A minibinder for a RING-type domain from Zophobas morio

The site on this RING-type domain-containing protein from Zophobas morio poses a problem of mixed chemistry. Its helices present hydrophobic side chains right beside charged ones, while the neighboring loops and strands offer amides, cysteines and exposed backbone. A binder has to cover the nonpolar surface without leaving polar groups stranded from water.

The target sequence is: MANLEAVFAEDMQCPVCLDILRPPVRLCQNGHATCDDCHNKIDRTWHTTRCPLCRGDFRPDPCPVKEQLYYSMKVSCKFDGCKVKGYGREVVRHERRCILREVRCSKCVWEGPHVWLPSHHFTNHVRMKK

The starting binder, a helical protein of 89 residues, is: GVTPKELLERALDVTEKIAEIRMRGLGPGEVEREVAPYRRQREEIRREARRIPAPLLRIFLRYLAQLSEIESWTEYNLRYLERIRRRLA

A model of the two together, with the target as the first chain:
């Protein structure tokens, strides 16, 4: 018997990054979905809000149907090294507080897991002062 | 009764038929007349899905319904439907 969860996992793949479509999910006028992270990276890099697949405009609001699919699926935390799994609605809540979440240093271009920020700051912005 | 796989297969068939009609280059009135019977089939499939315990399927059928109403279908959207069908096999 076909596994419908596998079908929906294929459907929920971002065509830009090939990762799962995490909310907020952006939808273009031709039905192409992208995750918010990819949408924002395209905007920063290319200075356009056009769909990378068809160059159509994105709809102004996230796609509620795609987001409901995500919330109802079993998914993993998006951060490297994190083993948290659960339904998407629960994982989104966890991701807001995950110790492995990506953060940016306020003093340089370093980005990395939140748990390592104090060590980075000490090594690169305290010890080096002298 | 009908299985979630059978409902999804029927929904894909109906969505593909609507897409084919929209890609023929017909005038707007002709498109509406030609898609009407397939819209009815789409909505019957969605009603059938409410009677089975498949919540992800019901959400996905809502997405397919939204896609079927897009005026400018593309080859990418048709290949998307083929990918879904292959995973279902």
């Amino acid at each position: 018997m076909a596994n419908l969860e596998a079908v929906f996992a294929e459907d929920m793949q971002c065509p830009v990054c090939l990762d799962i479509l995490r909310p907020p999910v952006r939808l273009c006028q031709n039905g192409h979905a992208t995750c918010d992270d990819c949408h924002n990276k395209i905007d920063r890099t290319w200075h356009t809000t056009r769909c990378p697949l068809c160059r159509g405009d994105f709809r102004p609001d996230p796609c509620p149907v795609k987001e409901q699919l995500y919330y109802s699926m079993k998914v993993s935390c998006k951060f490297d090294g994190c083993k948290v799994k659960g339904y998407g609605r629960e994982v989104v809540r966890h991701e807001r507080r995950c110790i492995l979440r990506e953060v940016r240093c306020s003093k340089c271009v370093w980005e990395g897991p939140h748990v390592w920020l104090p060590s980075h700051h000490f090594t690169n912005h305290v010890r080096m002062k002298k | 009764g009908v299985t979630p796989k059978e409902l999804l297969e029927r929904a894909l068939d109906v969505t593909e038929k609507i897409a084919e009609i929209r890609m023929r280059g017909l005038g707007p009135g002709e498109v509406e007349r030609e898609v009407a019977p397939y819209r009815r089939q789409r909505e019957e499939i969605r009603r059938e899905a409410r009677r089975i315990p498949a919540p992800l399927l019901r959400i996905f059928l809502r997405y397919l319904a939204q896609l079927s109403e897009i005026e400018s279908w593309t080859e990418y959207n048709l290949r998307y439907l083929e990918r879904i069908r292959r995973r279902l096999a």

All structures and outcomes here are computed, and none is confirmed by experiment. The binder meets the target mainly through its third and fourth helices and the loop between them. Each mutant is compared with the baseline, meaning the best design so far.

The first mutation, F60E, changes a phenylalanine on the binder's third helix that rests against target Phe8, Asp11 and Leu69. The mutant ranks worse and has no reliable modelled pose. Glutamate probably suits this spot poorly because it removes a ring from a hydrophobic patch and brings a negative charge near the target's aspartate.

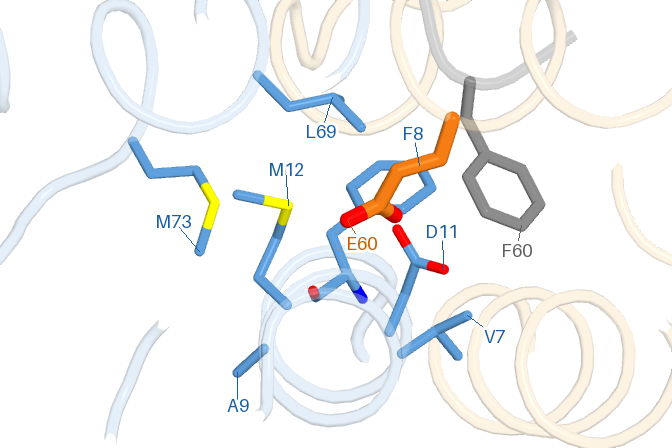
F60E is overlaid on the baseline pose near target Phe8, Asp11 and Leu69, with the old side chain gray, the new one orange and target residues blue. Throughout, dashed lines are the polar contacts of just the one model drawn; the text counts only contacts that most of the models share.

In the binder's connecting loop, S72R replaces a serine that only grazes target Asn30. Predicted binding is essentially unchanged. Arginine also just brushes Asn30, so its extra length seems to find no use, and binder Phe60 loses contact with target Leu69.

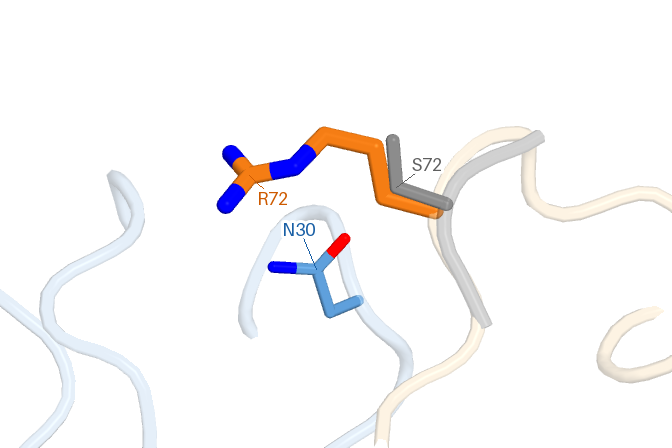
S72R is shown beside target Asn30.

K5R alters a lysine on the binder's first helix that has no lasting contact with the target. This mutant ranks about level with the baseline, although its pose is uncertain. Trading one positive side chain for another outside the interface probably changes little.

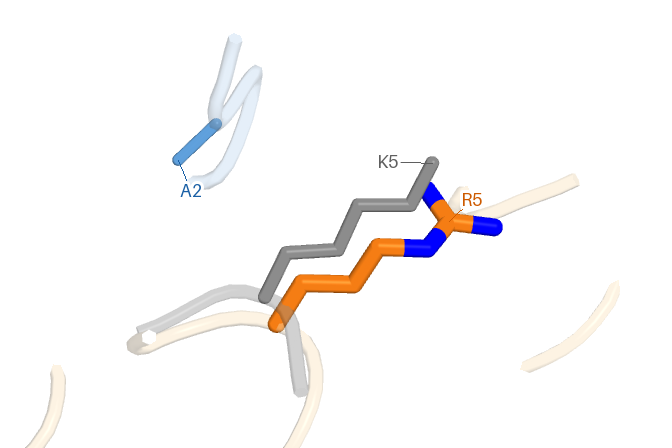
K5R is shown with target Ala2.

The next mutant combines R62E, E71V and R87K. Binder Arg62, on the third helix, lies against target Val65 and hydrogen bonds to Gln68, while Glu71 in the loop has no regular partner. Arg87, on the fourth helix, touches target Val7 and forms a salt bridge with Glu10. Together the mutations are predicted to boost binding, and all three enter the baseline. Glu62 keeps the Val65 contact without the hydrogen bond, Val71 makes no consistent contact, and Lys87 lies along target Ala6, Val7 and Glu10 without the salt bridge. These contacts do not explain the gain, and no single mutation can be credited.

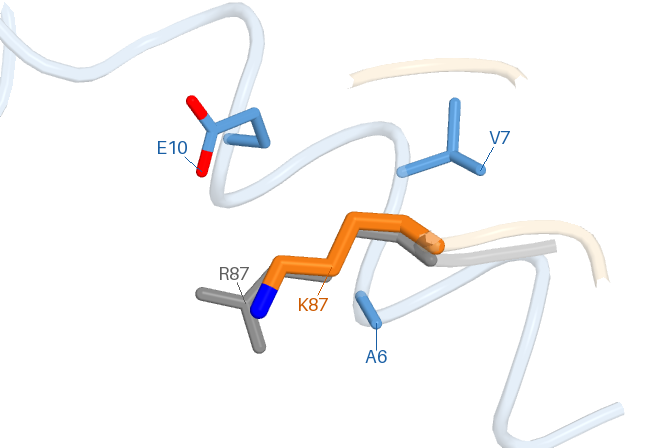
R87K is shown with target Ala6, Val7 and Glu10.

Q66Y replaces a glutamine on the binder's third helix that only just reaches target Cys63 and Val65. Predicted binding is stronger, and the tyrosine is kept. Its ring settles against target Leu27, Cys63 and Val65, and likely covers this nonpolar patch better than a flexible amide can. Binder Tyr63 also gains contact with Cys63 and Val65, and binder Leu57 with target Phe8. In exchange, binder Leu8 and Phe60 leave target Val7, and Glu62 loosens from Val65.

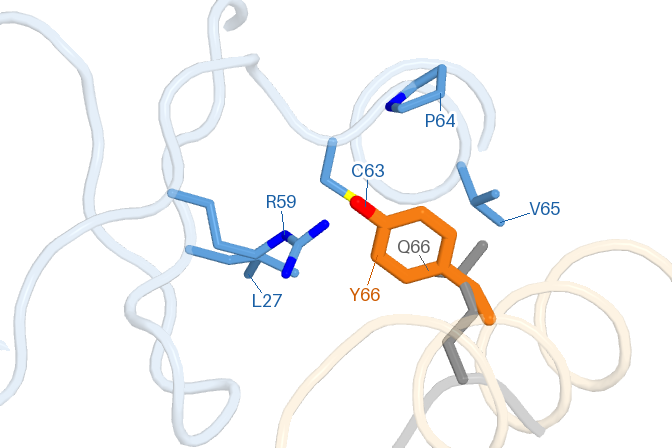
Q66Y is shown with target Leu27, Cys63 and Val65.

E62K reverses the charge of binder Glu62, which now makes only glancing contact with target Val65. The mutant ranks far worse, and no dependable pose emerges. Repulsion from target Lys66 is conceivable, but the starting design accommodates arginine here, so charge is at best a partial explanation.

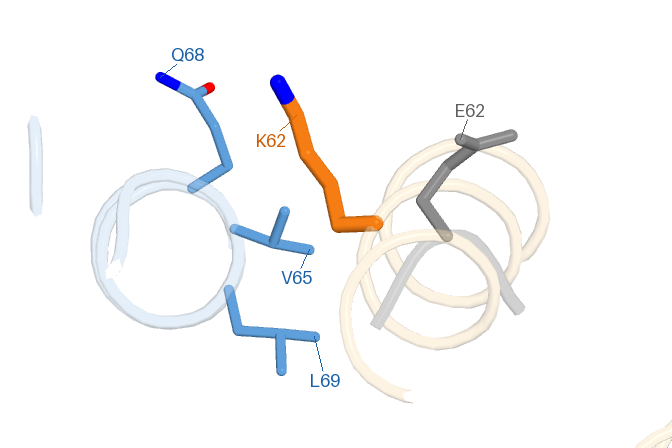
E62K is overlaid on the baseline pose near target Val65, Gln68 and Leu69.

E62G removes the same side chain altogether, along with its light touch on target Val65. Predicted binding is again much weaker, with the binder's placement unresolved. Glycine tends to destabilize helices, whereas lysine does not. The two results suggest that glutamate contributes something its sparse contacts do not reveal, perhaps a favorable charge combined with support for the helix.

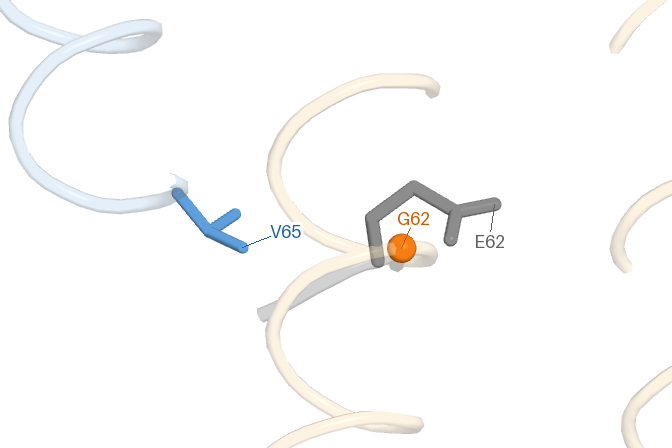
E62G is overlaid on the baseline pose beside target Val65.

L56I, F60R and S72T are made together. On the binder's third helix, Leu56 sits against target Phe8, Ser72 and Met73, and Phe60 against Phe8. The binder's own Ser72 now shares a backbone hydrogen bond with target Gln29. The combination is predicted to diminish binding sharply and yields no trustworthy pose. A charge in place of Phe60 is a plausible cause, given the earlier glutamate result, but the two beta-branched replacements may also contribute.

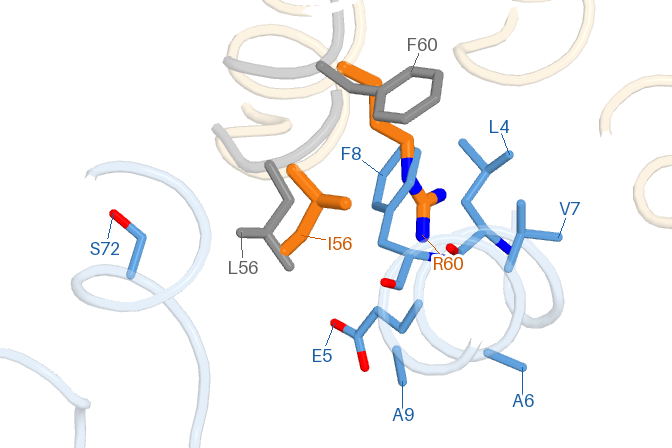
F60R and L56I are overlaid on the baseline pose near target Glu5, Phe8 and Ser72.

Another mutant carries K5R, E62R and L67Y. The original binder residues skim target Leu4, Val65 and Gly31, respectively. It ranks far below the baseline, and its position on the target is uncertain. K5R was roughly neutral earlier, so suspicion falls on the loss of Glu62, although a bulky tyrosine at position 67 of the third helix could also crowd the interface.

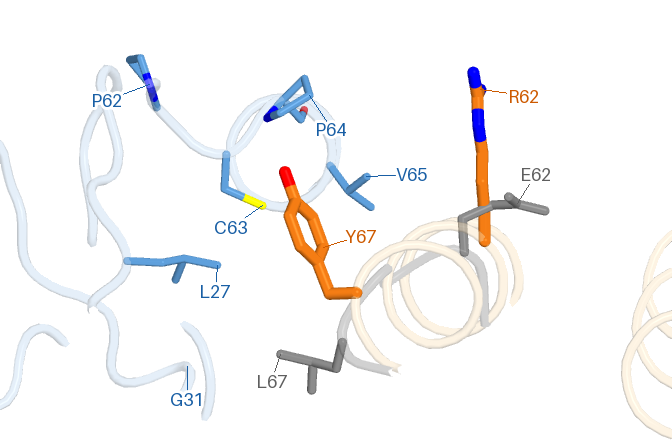
L67Y and E62R are overlaid on the baseline pose near target Leu27, Gly31 and Val65.

S72R is now tested in the current baseline, where the binder's serine bonds through its backbone to target Gln29. The ranking hardly moves, and serine stays. Arginine preserves the backbone bond, adds another hydrogen bond to Gln29 and packs against it. The cost of ordering and dehydrating a long charged side chain may cancel these gains.

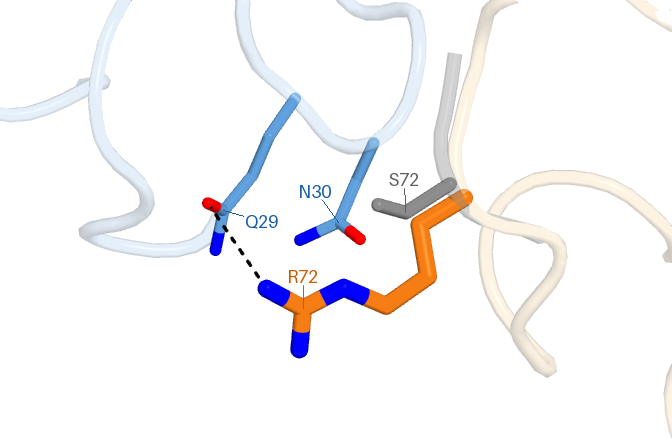
S72R is shown with target Gln29 and Asn30.

Y76Q replaces a tyrosine on the binder's fourth helix that lies against target Asn30, His32 and Cys54. Predicted binding stays about the same, and the baseline keeps tyrosine. Glutamine only brushes target His32, Leu53 and Cys54, and binder Ile84 slips off target Val7. The ring thus appears less important than its contacts suggest.

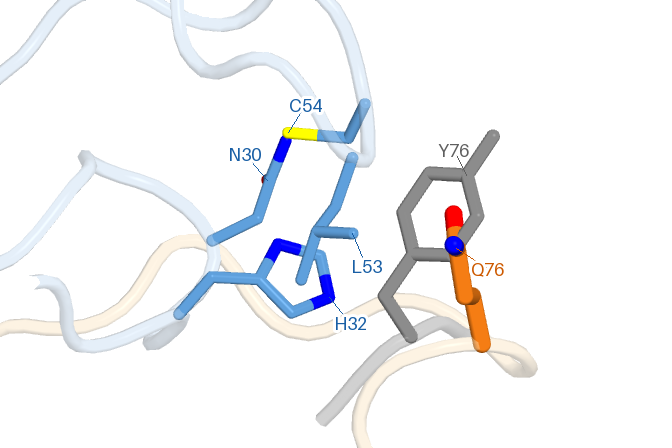
Y76Q is shown with target Asn30, His32, Leu53 and Cys54.

At the start of the binder's fourth helix, T74P exchanges a threonine that hydrogen bonds to target Asn30. The mutant ranks better and becomes the baseline. Proline makes no persistent contact with the target, so the benefit is probably indirect. It is well suited to the first turn of a helix and may steady the adjoining loop.

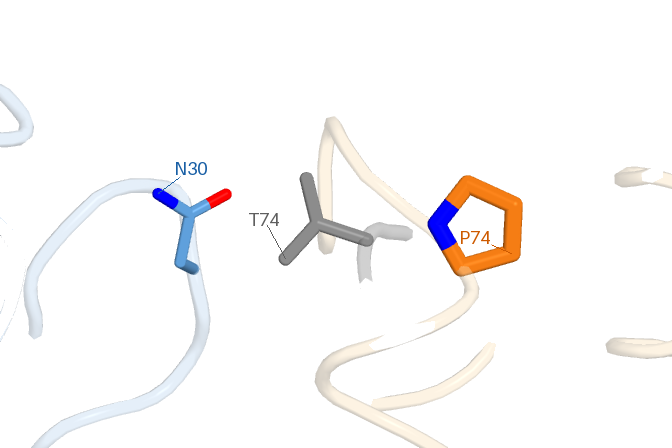
T74P is shown beside target Asn30.

Next door in the binder's loop, W73N replaces a tryptophan that scarcely meets target Asn30. This mutation is predicted to boost binding and is carried forward. Asparagine touches Asn30 just as lightly, but binder Leu56 gains target Glu5, and binder Ile84 shifts from target Val7 to Asp11. Asparagine often caps the start of a helix, and may serve the loop better than a large ring with little to cover.

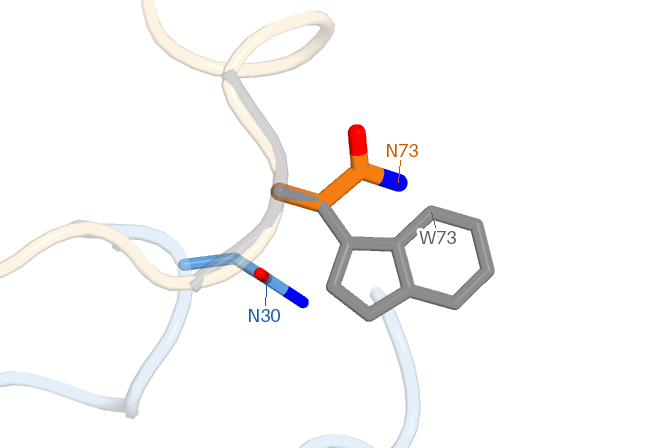
W73N is shown beside target Asn30.

S72R returns, this time alongside binder Asn73 and Pro74, with the serine still bonded through its backbone to target Gln29. Predicted binding is far weaker, and the mutant lacks a well-defined pose. The remodelled loop may have less freedom to accommodate arginine, though no contacts are available to confirm this. A substitution that is neutral in one background need not stay so in another.

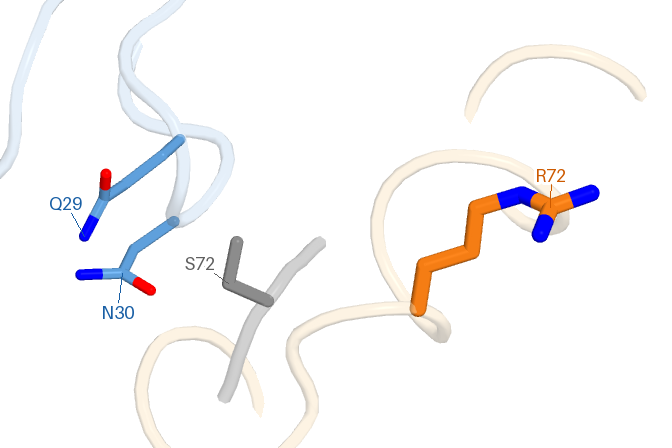
S72R is overlaid on the baseline pose near target Gln29 and Asn30.

I59H, N73L and K87V span the interface. Binder Ile59, on the third helix, rests on target Gln68 and Leu69, Asn73 grazes Asn30, and Lys87 lies against Val7 and Glu10. The mutant ranks much worse. His59 keeps the same partners, Leu73 makes a backbone hydrogen bond to target Asn30, and Val87 touches target Ala6, Val7 and Glu10. Other contacts appear, including a salt bridge from binder Arg83 to target Glu10, but binder Leu56, Leu57 and Tyr63 lose target Glu5, Phe8 and Cys63, respectively. Poorer seating of the third helix may be responsible, though the three mutations cannot be separated.

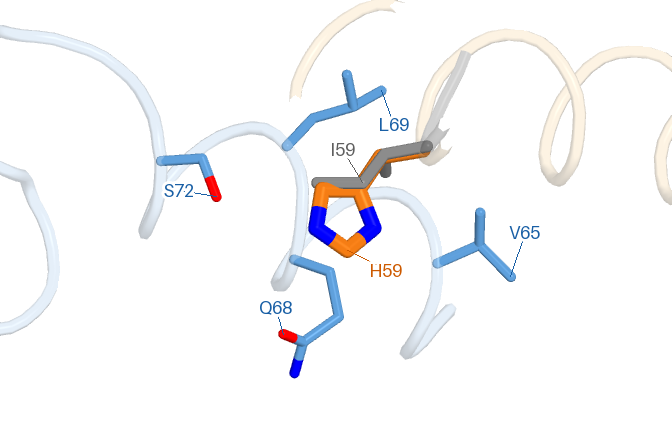
I59H is shown with target Val65, Gln68, Leu69 and Ser72.

I84N changes an isoleucine on the binder's fourth helix that leans on target Asp11. It is predicted to diminish binding, so isoleucine remains. Asparagine barely reaches target Val7 and Asp11, and binder Leu56 loses target Glu5. Binder Leu8 gains target Leu4, and binder Leu88 gains Val7 and a backbone hydrogen bond to Asn3, evidently without making up the loss. Even beside an aspartate, nonpolar bulk and helix stability seem to count for more than a possible polar partner.

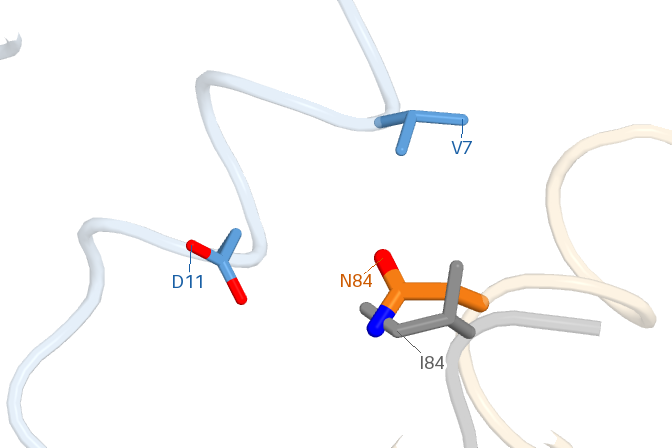
I84N is shown with target Val7 and Asp11.

The best design carries R62E, Q66Y, E71V, W73N, T74P and R87K. It ranks far better than the starting binder, and its interface is modelled with confidence.

Its sequence is: GVTPKELLERALDVTEKIAEIRMRGLGPGEVEREVAPYRRQREEIRREARRIPAPLLRIFLEYLAYLSEIVSNPEYNLRYLERIRRKLA

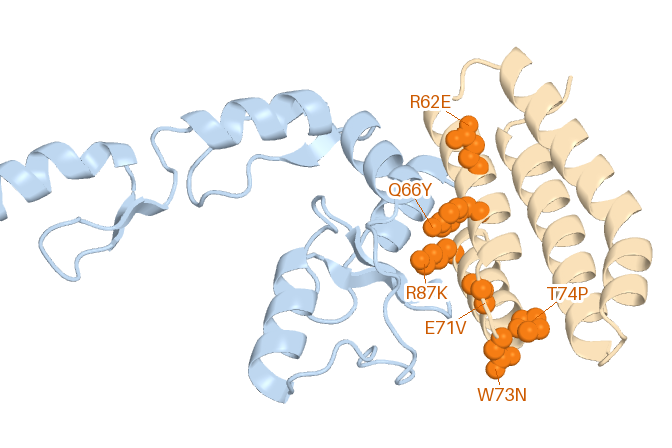
The final complex is shown with the target pale blue, the binder pale orange and the side chains that differ from the start as orange spheres.

For this target, the predictions favor a hydrophobic and aromatic face on the binder's third helix. Leu56, Leu57 and Phe60 gather around target Phe8, Ile59 meets Gln68 and Leu69, Tyr63 covers Cys63, Val65 and Lys66, and Tyr66 covers Leu27 and Cys63. Among these, the evidence from single mutations supports the rings at binder positions 60 and 66. On the fourth helix, Tyr80 hydrogen bonds to target Asp11, nonpolar Ile84 packs against it, and Lys87 lies along Val7 and Glu10, while position 76 accepts either tyrosine or glutamine.

The predictions also favor binder residues that touch little: glutamate at 62, and asparagine at 73 and proline at 74, which follow the backbone bond from binder Ser72 to target Gln29. They disfavor a charge at binder position 60, a positive residue or glycine at 62, asparagine at 84, and arginine at 72 once Asn73 and Pro74 are in place.